The starting design was a nanobody modelled against a helical surface of a YlbF family regulator. Residues are numbered sequentially along each chain, without an antibody numbering scheme.

Target sequence: MNVMELAAELGKMIKADPRIEELNRARAAYEADKELQAAVNEYNAQSEALNQEYRKDTPDQEFLKLIEERIHALYKQISMNVNMVALNAAQDAVNSFMNEVNGEITYQITGERPCTHDCSTCSGCEH

Starting nanobody: QVQLQESGGGLVQAGGSLRLSCAASGRTSSILLMGWFRQAPGKEREFVATIFPRTGSTYYTDSVKGRFTISRDNAKNTVYLQMNSLKPDDTAVYYCAALGGLSGSTDGGGFQIYWGQGTQVTVSS

Folding the sequences together gives this model.
Amino acid sequence: MNVMELAAELGKMIKADPRIEELNRARAAYEADKELQAAVNEYNAQSEALNQEYRKDTPDQEFLKLIEERIHALYKQISMNVNMVALNAAQDAVNSFMNEVNGEITYQITGERPCTHDCSTCSGCEH
Amino acid sequence: QVQLQESGGGLVQAGGSLRLSCAASGRTSSILLMGWFRQAPGKEREFVATIFPRTGSTYYTDSVKGRFTISRDNAKNTVYLQMNSLKPDDTAVYYCAALGGLSGSTDGGGFQIYWGQGTQVTVSS
């Protein structure tokens, strides 16, 4: 089996990992949450309106305040939504998993593992 | 494409003060707002404070009003959280967050918050 064939098998095994399955579920739930999607869509529209007003020579200060208040409310709503929280957690789990995979590959090439967030177990994290 | 670096955490006695810093780098011109969240052991992450860097507008969760002040240094792309009259209940990992002005996407990754790695704040009685 050559290097490219091994890489293909690794990709298939990664695709089947429970963390990837949870990411797929969380992304589907994120996309299906109509209230969340409406909030994200409004956030994007309000962000564009804010940027347009910022670019004016004499921005309307009352309008700026209203848009900023709405963006802040949307930011809180979106950040605390259960499906957004689940998606963020699933992304973090996949990122951590992929870092472990990359760390093993690096170890096999160099004999040294990259640091993780736990510096007490990594030789490269000192200082 | 925004990286956030927190600093300023530590151990402090109740009633004390700490100042957290969050320096942003990368595509910082797209940042609309920055803020702080915190997560205590066994609890969900909660909102603490937000600032709009362009105008200086600030928002706080009720439990920190009058004790915490968020501020900015736009020349350094840095926000600060001045924490006064600290209580043991303020013990948590504090995370810096930034939001850019995202345009137009509703696919599965359309809304994106940039997070720092966190800085520990411990308030002893």
């Amino acid at each position: 089996m050559n290097v490219m064939e091994l890489a293909a098998e690794l990709g298939k095994m990664i695709k089947a990992d429970p963390r990837i399955e949870e990411l797929n579920r969380a992304r589907a739930a994120y996309e299906a949450d109509k209230e969340l999607q409406a909030a994200v869509n409004e956030y994007n529209a309000q962000s564009e309106a804010l940027n347009q007003e910022y670019r004016k020579d004499t921005p309307d200060q009352e309008f700026l305040k209203l848009i900023e208040e709405r963006i802040h409310a949307l930011y809180k709503q979106i950040s605390m939504n259960v499906n957004m929280v689940a998606l963020n957690a699933a992304q973090d789990a996949v990122n951590s998993f992929m870092n472990e995979v990359n760390g093993e590959i690096t170890y096999q090439i160099t004999g040294e593992r990259p640091c993780t967030h736990d510096c007490s177990t990594c030789s490269g994290c000192e200082h | 494409q925004v990286q956030l670096q927190e600093s300023g955490g530590g151990l402090v006695q109740a009633g004390g003060s700490l100042r957290l810093s969050c320096a942003a780098s990368g595509r910082t011109s797209s940042i609309l707002l920055m803020g702080w969240f915190r997560q205590a052991p066994g609890k969900e992450r909660e909102f603490v404070a937000t600032i709009f860097p362009r105008t200086g507008s600030t928002y706080y969760t009720d439990s920190v009003k009058g004790r915490f002040t968020i501020s900015r240094d736009n020349a350094k792309n840095t926000v600060y959280l001045q924490m006064n009259s600290l209580k043991p209940d303020d013990t948590a990992v504090y995370y810096c967050a930034a939001l850019g002005g995202l345009s137009g996407s509703t696919d599965g990754g359309g809304f994106q918050i940039y997070w720092g790695q966190g800085t520990q704040v411990t308030v002893s009685s």

The structures and outcomes here are all computed, so experiments might show different effects on binding.

In CDR1, L32 lay against target S47 and L33 against target Y75. From CDR2, F52 met target L50, E68 and I71, R54 leaned on target Y54, T50 and Y59 touched target H72, and T55 and S57 hydrogen-bonded to target E68. CDR3 placed L99 against target Y43 and Y75, F111 among target V40, Y43, I78 and M84, and I113 beside target S79. Framework residues F37 and F47 covered target H72, Y75, K76 and S79. Each trial edited the best design so far, the current lead, and every edit named is in the binder.

Trial 1 combined T55W and G109Y, and the prediction suggested poorer binding than the starting design. The tryptophan in CDR2 reached target L50 but gave up threonine's hydrogen bond to target E68, while binder F52 lost touch with that same leucine. Y109 in CDR3 gained a backbone hydrogen bond to target N44. The bulky ring may have displaced useful contacts, and neither edit was kept.

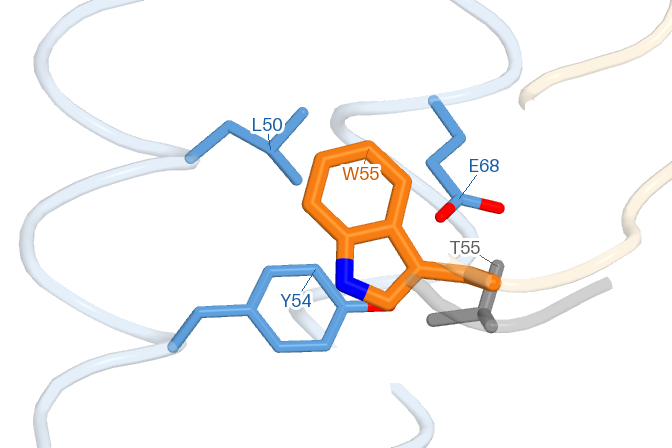
T55W near target L50, Y54 and E68, with the old side chain gray, the new one orange and target residues blue. Throughout, dashed lines are the polar contacts of just the one model drawn; only those that persist from model to model count as bonds in the text.

In trial 2, the variant with L32V and L102A was predicted to be a better binder than the current lead. Where leucine had rested on target S47, V32 only grazed target Y43, S47, L50 and I71. In CDR3, alanine gave up a faint contact with target N44. These contacts offered no clear reason for the gain, but both edits were carried forward.

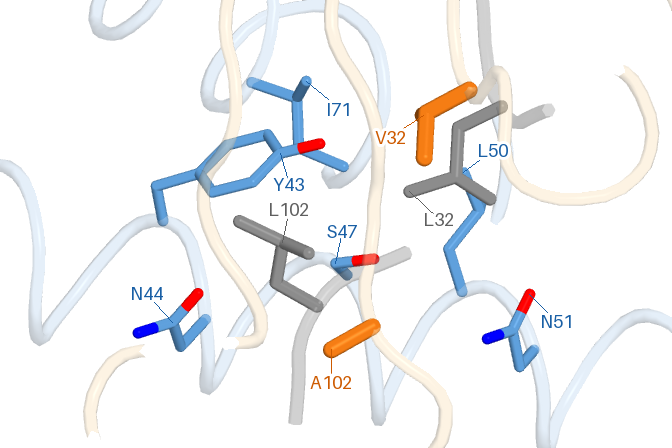
L32V and L102A beside target Y43, N44, S47, L50 and I71.

Trial 3 placed R54V, L99E and F111T in the current lead and shifted predicted binding unfavorably. V54 and E99 kept their predecessors' partners, though E99 put a charge against the rings of target Y43 and Y75. T111 hydrogen-bonded to target N44 but no longer reached target I78 or M84, and binder G100 lost its backbone bond to target Y43. Making this greasy patch more polar was a plausible cause, and the edits were dropped.

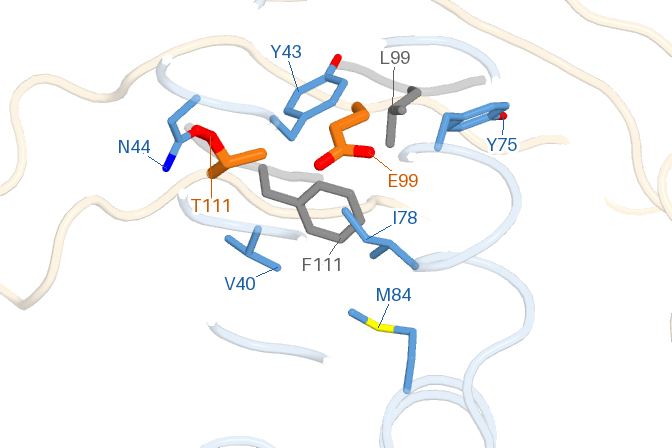
F111T and L99E with target V40, Y43, N44, Y75, I78 and M84.

Trial 4 tested T55Y, Y59K and G100W, for which modelling suggested much poorer binding. The variant could not be placed reliably, so its new contacts were unknown. The original residues had hydrogen-bonded to target E68, covered target E68, E69 and H72, and made a backbone bond to target Y43, respectively. Large rings at 55 and 100 may have crowded the interface, and the lead stayed unchanged.

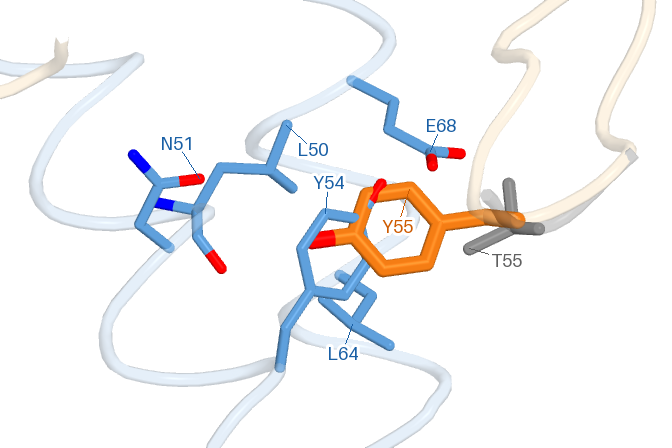
T55Y near target L50, Y54 and E68, with the variant laid onto the earlier design's pose.

With L33P, G35Y and T55D, the trial 5 variant was expected to bind far worse than the current lead. Its position on the target was uncertain. Binder L33 and, marginally, G35 had faced target Y75. Proline could have distorted CDR1, tyrosine needed far more room than glycine, and aspartate put a negative charge where threonine had bonded to target E68. All were discarded.

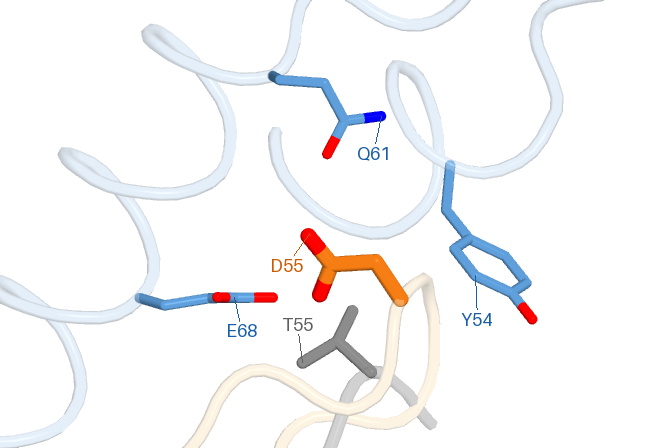
T55D with target Y54, Q61 and E68.

R54S and S57R, introduced together in trial 6, moved predicted binding in the wrong direction. R57 replaced serine's hydrogen bond to target E68 with a salt bridge and lay along target K65, which looked chemically sensible. S54 still touched target Y54 but offered much less surface than arginine. That loss may have outweighed the salt bridge, and the pair was not kept.

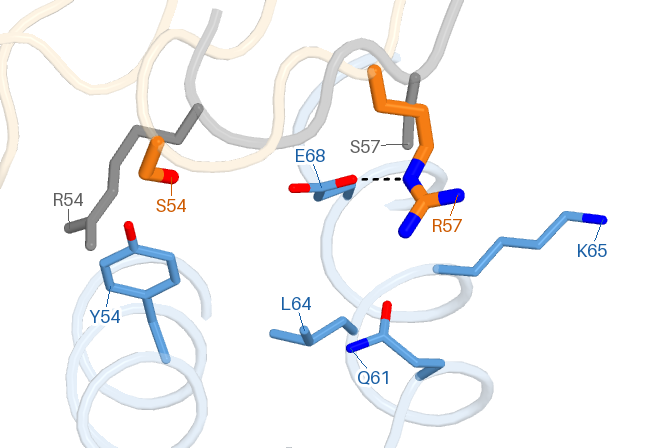
S57R and R54S near target Y54, K65 and E68.

For L33V and F52H in trial 7, the calculation pointed to much poorer binding. No dependable binding arrangement emerged. Valine shortened the side chain facing target Y75, and histidine put a more polar ring where phenylalanine had met target L50, E68 and I71. Either could have weakened the hydrophobic contact, and both were set aside.

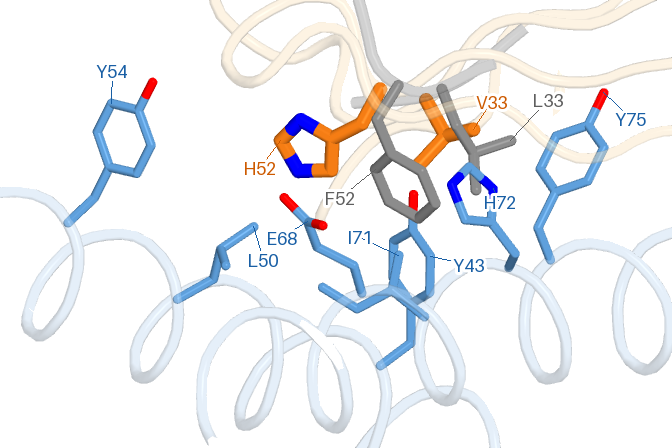
F52H and L33V with target L50, E68, I71 and Y75.

Trial 8's variant, carrying F52V and A97Y, was a far worse binder than the current lead in the prediction. It too lacked a trustworthy placement. Valine removed the ring beside target L50 and I71, while tyrosine added bulk where the small A97 of CDR3 already touched target Y75. A gap at one site and crowding at the other seemed possible, so the lead stood.

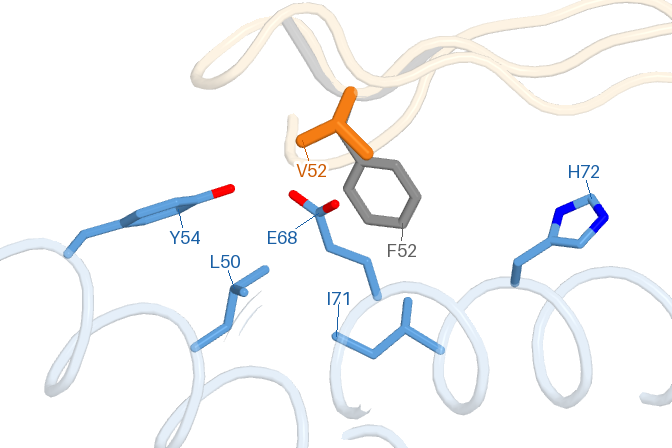
F52V near target L50, E68 and I71, with the variant laid onto the earlier design's pose.

In trial 9, V32L, A102L and I113L left predicted binding about where it was. L32 made fuller contact with target Y43, S47, L50 and I71, L102 reached target N44, and L113 kept isoleucine's contacts with target S79 and M84. Since this reversed trial 2 at no clear cost, either the smaller side chains mattered little or I113L compensated. The lead retained V32, A102 and I113.

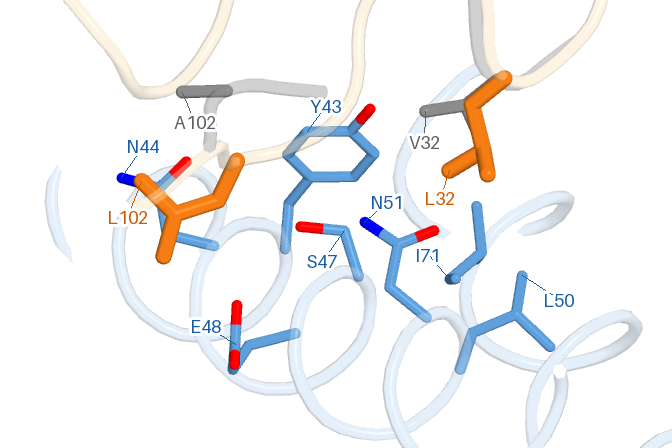
V32L and A102L beside target Y43, N44, S47, L50 and I71.

Trial 10 paired T55W with L99K, and the model suggested poorer binding. This time the tryptophan hydrogen-bonded to target Y54 and touched target P59 and L64, but the bond to target E68 was again lost. K99 stayed against target Y43 and Y75, bringing a charge to an aromatic surface. The extra contacts apparently did not cover those costs, and neither edit was adopted.

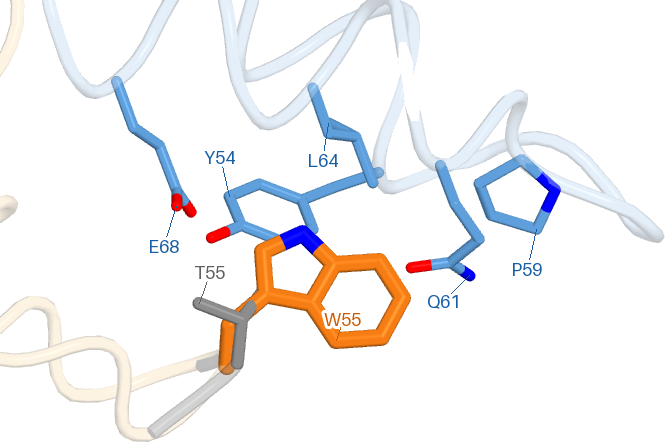
T55W with target Y54, P59, L64 and E68.

The trial 11 variant, with R54V, G104L and I113F, was computed to be a worse binder than the current lead. V54 added a backbone hydrogen bond to target Y54, and F113 extended its reach from target S79 and M84 to target Y75 and N88. Position 104 in CDR3 stayed clear of the target. The contacts did not explain the decline, though losing arginine's length or glycine's flexibility might have. The edits were dropped.

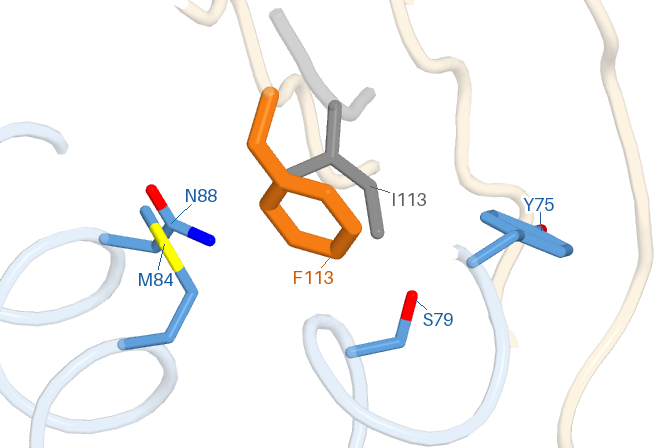
I113F against target Y75, S79, M84 and N88.

Putting Y59S, L99W and F111V into the current lead in trial 12 shifted predicted binding sharply for the worse. S59 kept target H72 but lost target E68 and E69. W99 spread onto target L74 and I78, whereas V111 withdrew from target I78 and M84. Binder F47 also lost target H72, and binder I113 and W115 lost target S79. One larger ring seemingly could not replace the two removed, and nothing was kept.

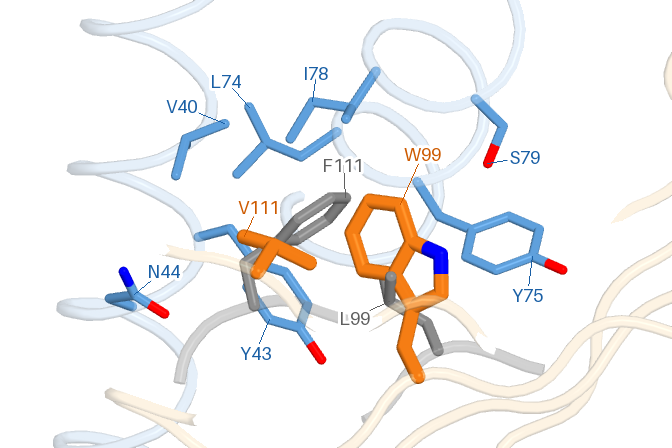
F111V and L99W with target V40, Y43, L74, Y75 and I78.

Modelling V32W and F52Y in trial 13 suggested much poorer binding. The complex was too uncertain to yield new contacts. Both edits enlarged binder residues facing target L50 and I71, one with a bulky indole and the other with a hydroxyl that could be costly to bury. They may have overfilled this shared surface, and both were rejected.

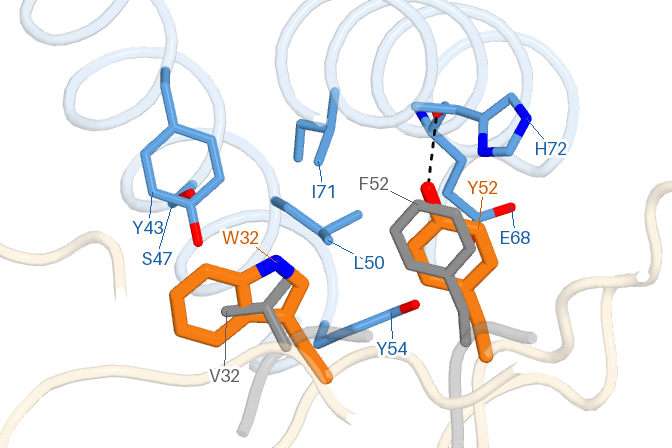
F52Y and V32W near target Y43, L50, E68 and I71.

In trial 14, the V32N, Y59M and L99M variant was predicted to bind far worse than the current lead. N32 and the backbone of M99 each hydrogen-bonded to target Y43, and M99 also reached target I78. However, M59 lost target E68 and E69, and binder F47 lost target H72. The same losses had accompanied Y59S, hinting that the tyrosine supported this part of the interface. The lead did not change.

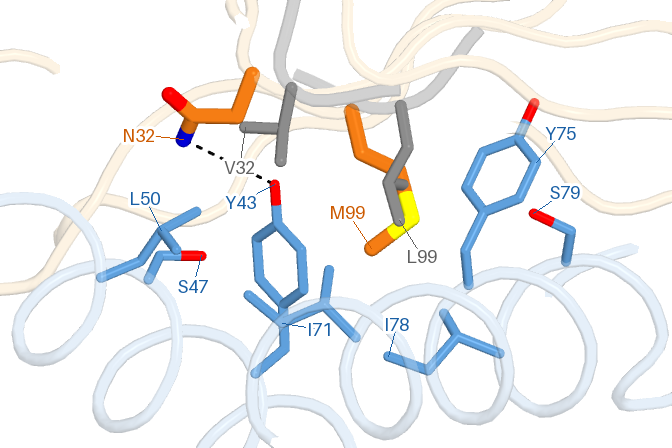
L99M and V32N with target Y43, S47, Y75 and I78.

S57D and F111K, added in trial 15, had an unfavorable effect on predicted binding. D57 formed a salt bridge with target K65 but sat close to the like charge of target E68. K111 abandoned target V40, Y43, I78 and M84 for target Q91 and a salt bridge with target D92. Binder T50 also lost its hydrogen bond to target H72. The new charge pairs were probably a poor trade, and both edits were discarded.

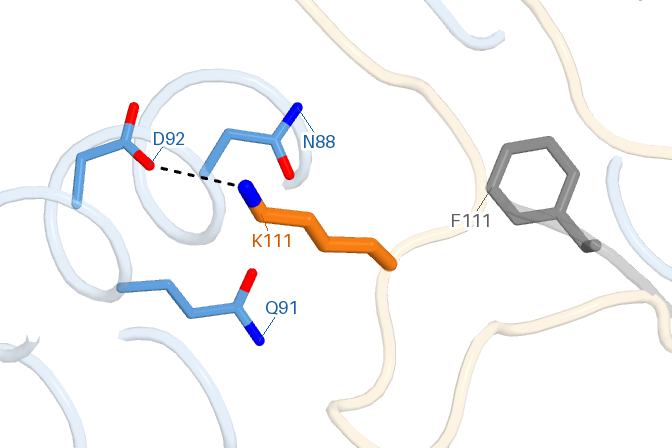
F111K near target N88, Q91 and D92, with the old binder laid onto the new pose.

Trial 16 tried L33F and R54L, and the prediction indicated much poorer binding. The variant found no convincing seat on the target. Phenylalanine may have been too large where leucine had met target Y75, while L54 removed arginine's length and charge beside target Y54. Their effects could not be separated, and neither was retained.

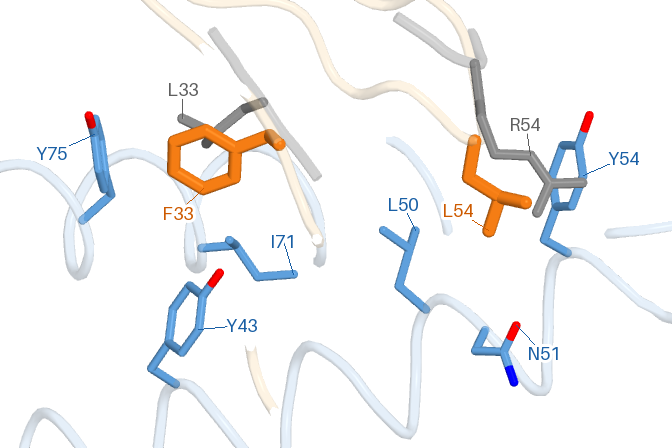
L33F and R54L with target Y43, L50, Y54 and Y75.

With S57R and G100S, the trial 17 variant was expected to be a better binder than the current lead. R57 again lay along target K65 and formed a salt bridge with target E68, while S100 preserved glycine's backbone bond to target Y43. Binder T55 gained closer contact with target E68, and binder Y59 bonded to the backbone of target E69. The contrast with trial 6 suggested that R54S had been harmful there, that G100S helped here, or both. The pair was carried forward.

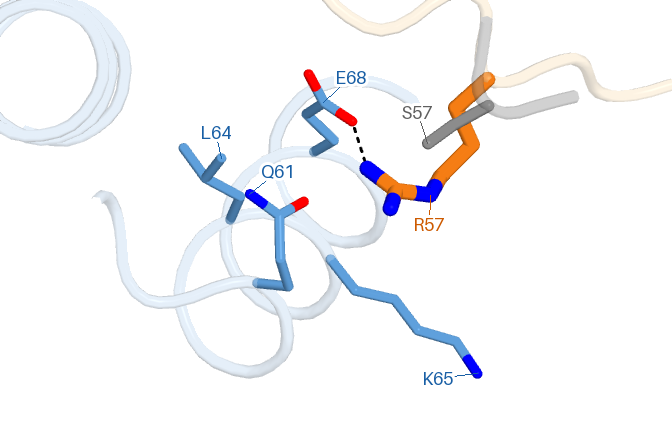
S57R with target Q61, L64, K65 and E68.

In trial 18, placing S100L, G101L and T106D in the current lead shifted predicted binding favorably. All three lay in CDR3. L100 kept the backbone bond to target Y43, L101 reached target N51 where glycine had only brushed target Y43 and S47, and position 106 still had no stable partner. Binder F111 and I113 gained target Y75, the backbone bond to target N44 passed from binder F111 to G110, and binder V32 lost target I71. The loop may have settled into a better fit, and all three edits were kept.

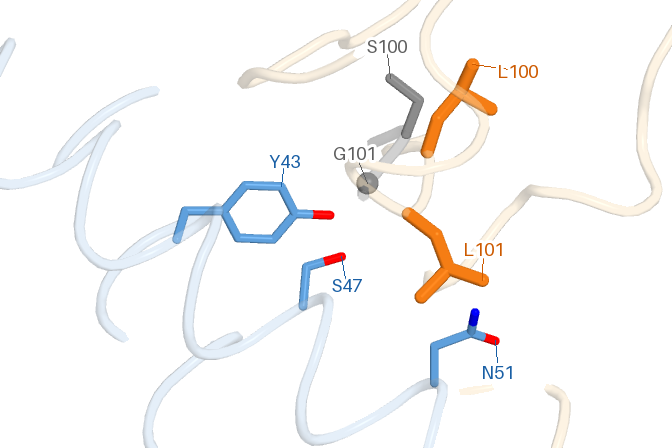
G101L and S100L beside target Y43, S47 and N51.

That variant was the best overall, with a confidently modelled interface and far better predicted binding than the start. It carried L32V, S57R, G100L, G101L, L102A and T106D.

Final nanobody: QVQLQESGGGLVQAGGSLRLSCAASGRTSSIVLMGWFRQAPGKEREFVATIFPRTGRTYYTDSVKGRFTISRDNAKNTVYLQMNSLKPDDTAVYYCAALLLASGSDDGGGFQIYWGQGTQVTVSS

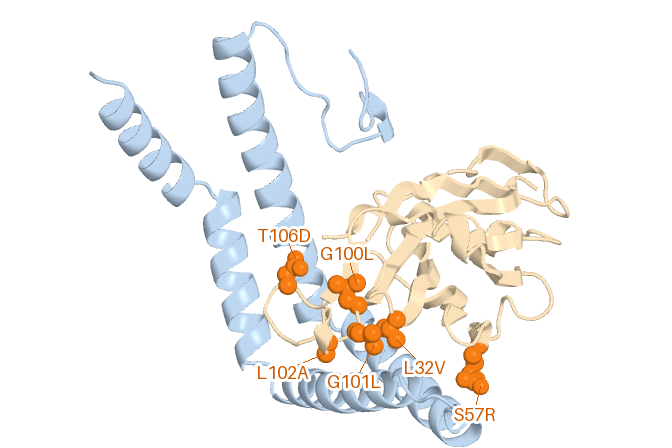
The whole final complex, with the target pale blue, the binder pale orange and side chains that differ from the start as orange spheres.

Because edits always came in groups, the preferences at single positions remained inferences. The predictions favored hydrophobic cover for target Y43, Y75, I78 and M84, supplied by binder L33, L99 and F111, with F37 and I113 alongside. They also favored keeping binder F52 against target I71, Y59 and F47 around target H72, and the long R54 against target Y54. Target E68 appeared best served by a small hydrogen-bonding threonine at binder position 55 and an arginine at 57. In CDR3, leucines at 100 and 101 suited the edge near target Y43 and N51, with the backbone supplying hydrogen bonds.

The predictions disfavored variants with charges at binder positions 99 or 111, acids facing target E68, replacements for the rings at 52, 59 or 111, or large aromatics at the small positions 32, 35, 55, 97 and 100. New contacts generally did not improve predicted binding when they came at the expense of the hydrophobic patch or the bonds to target E68.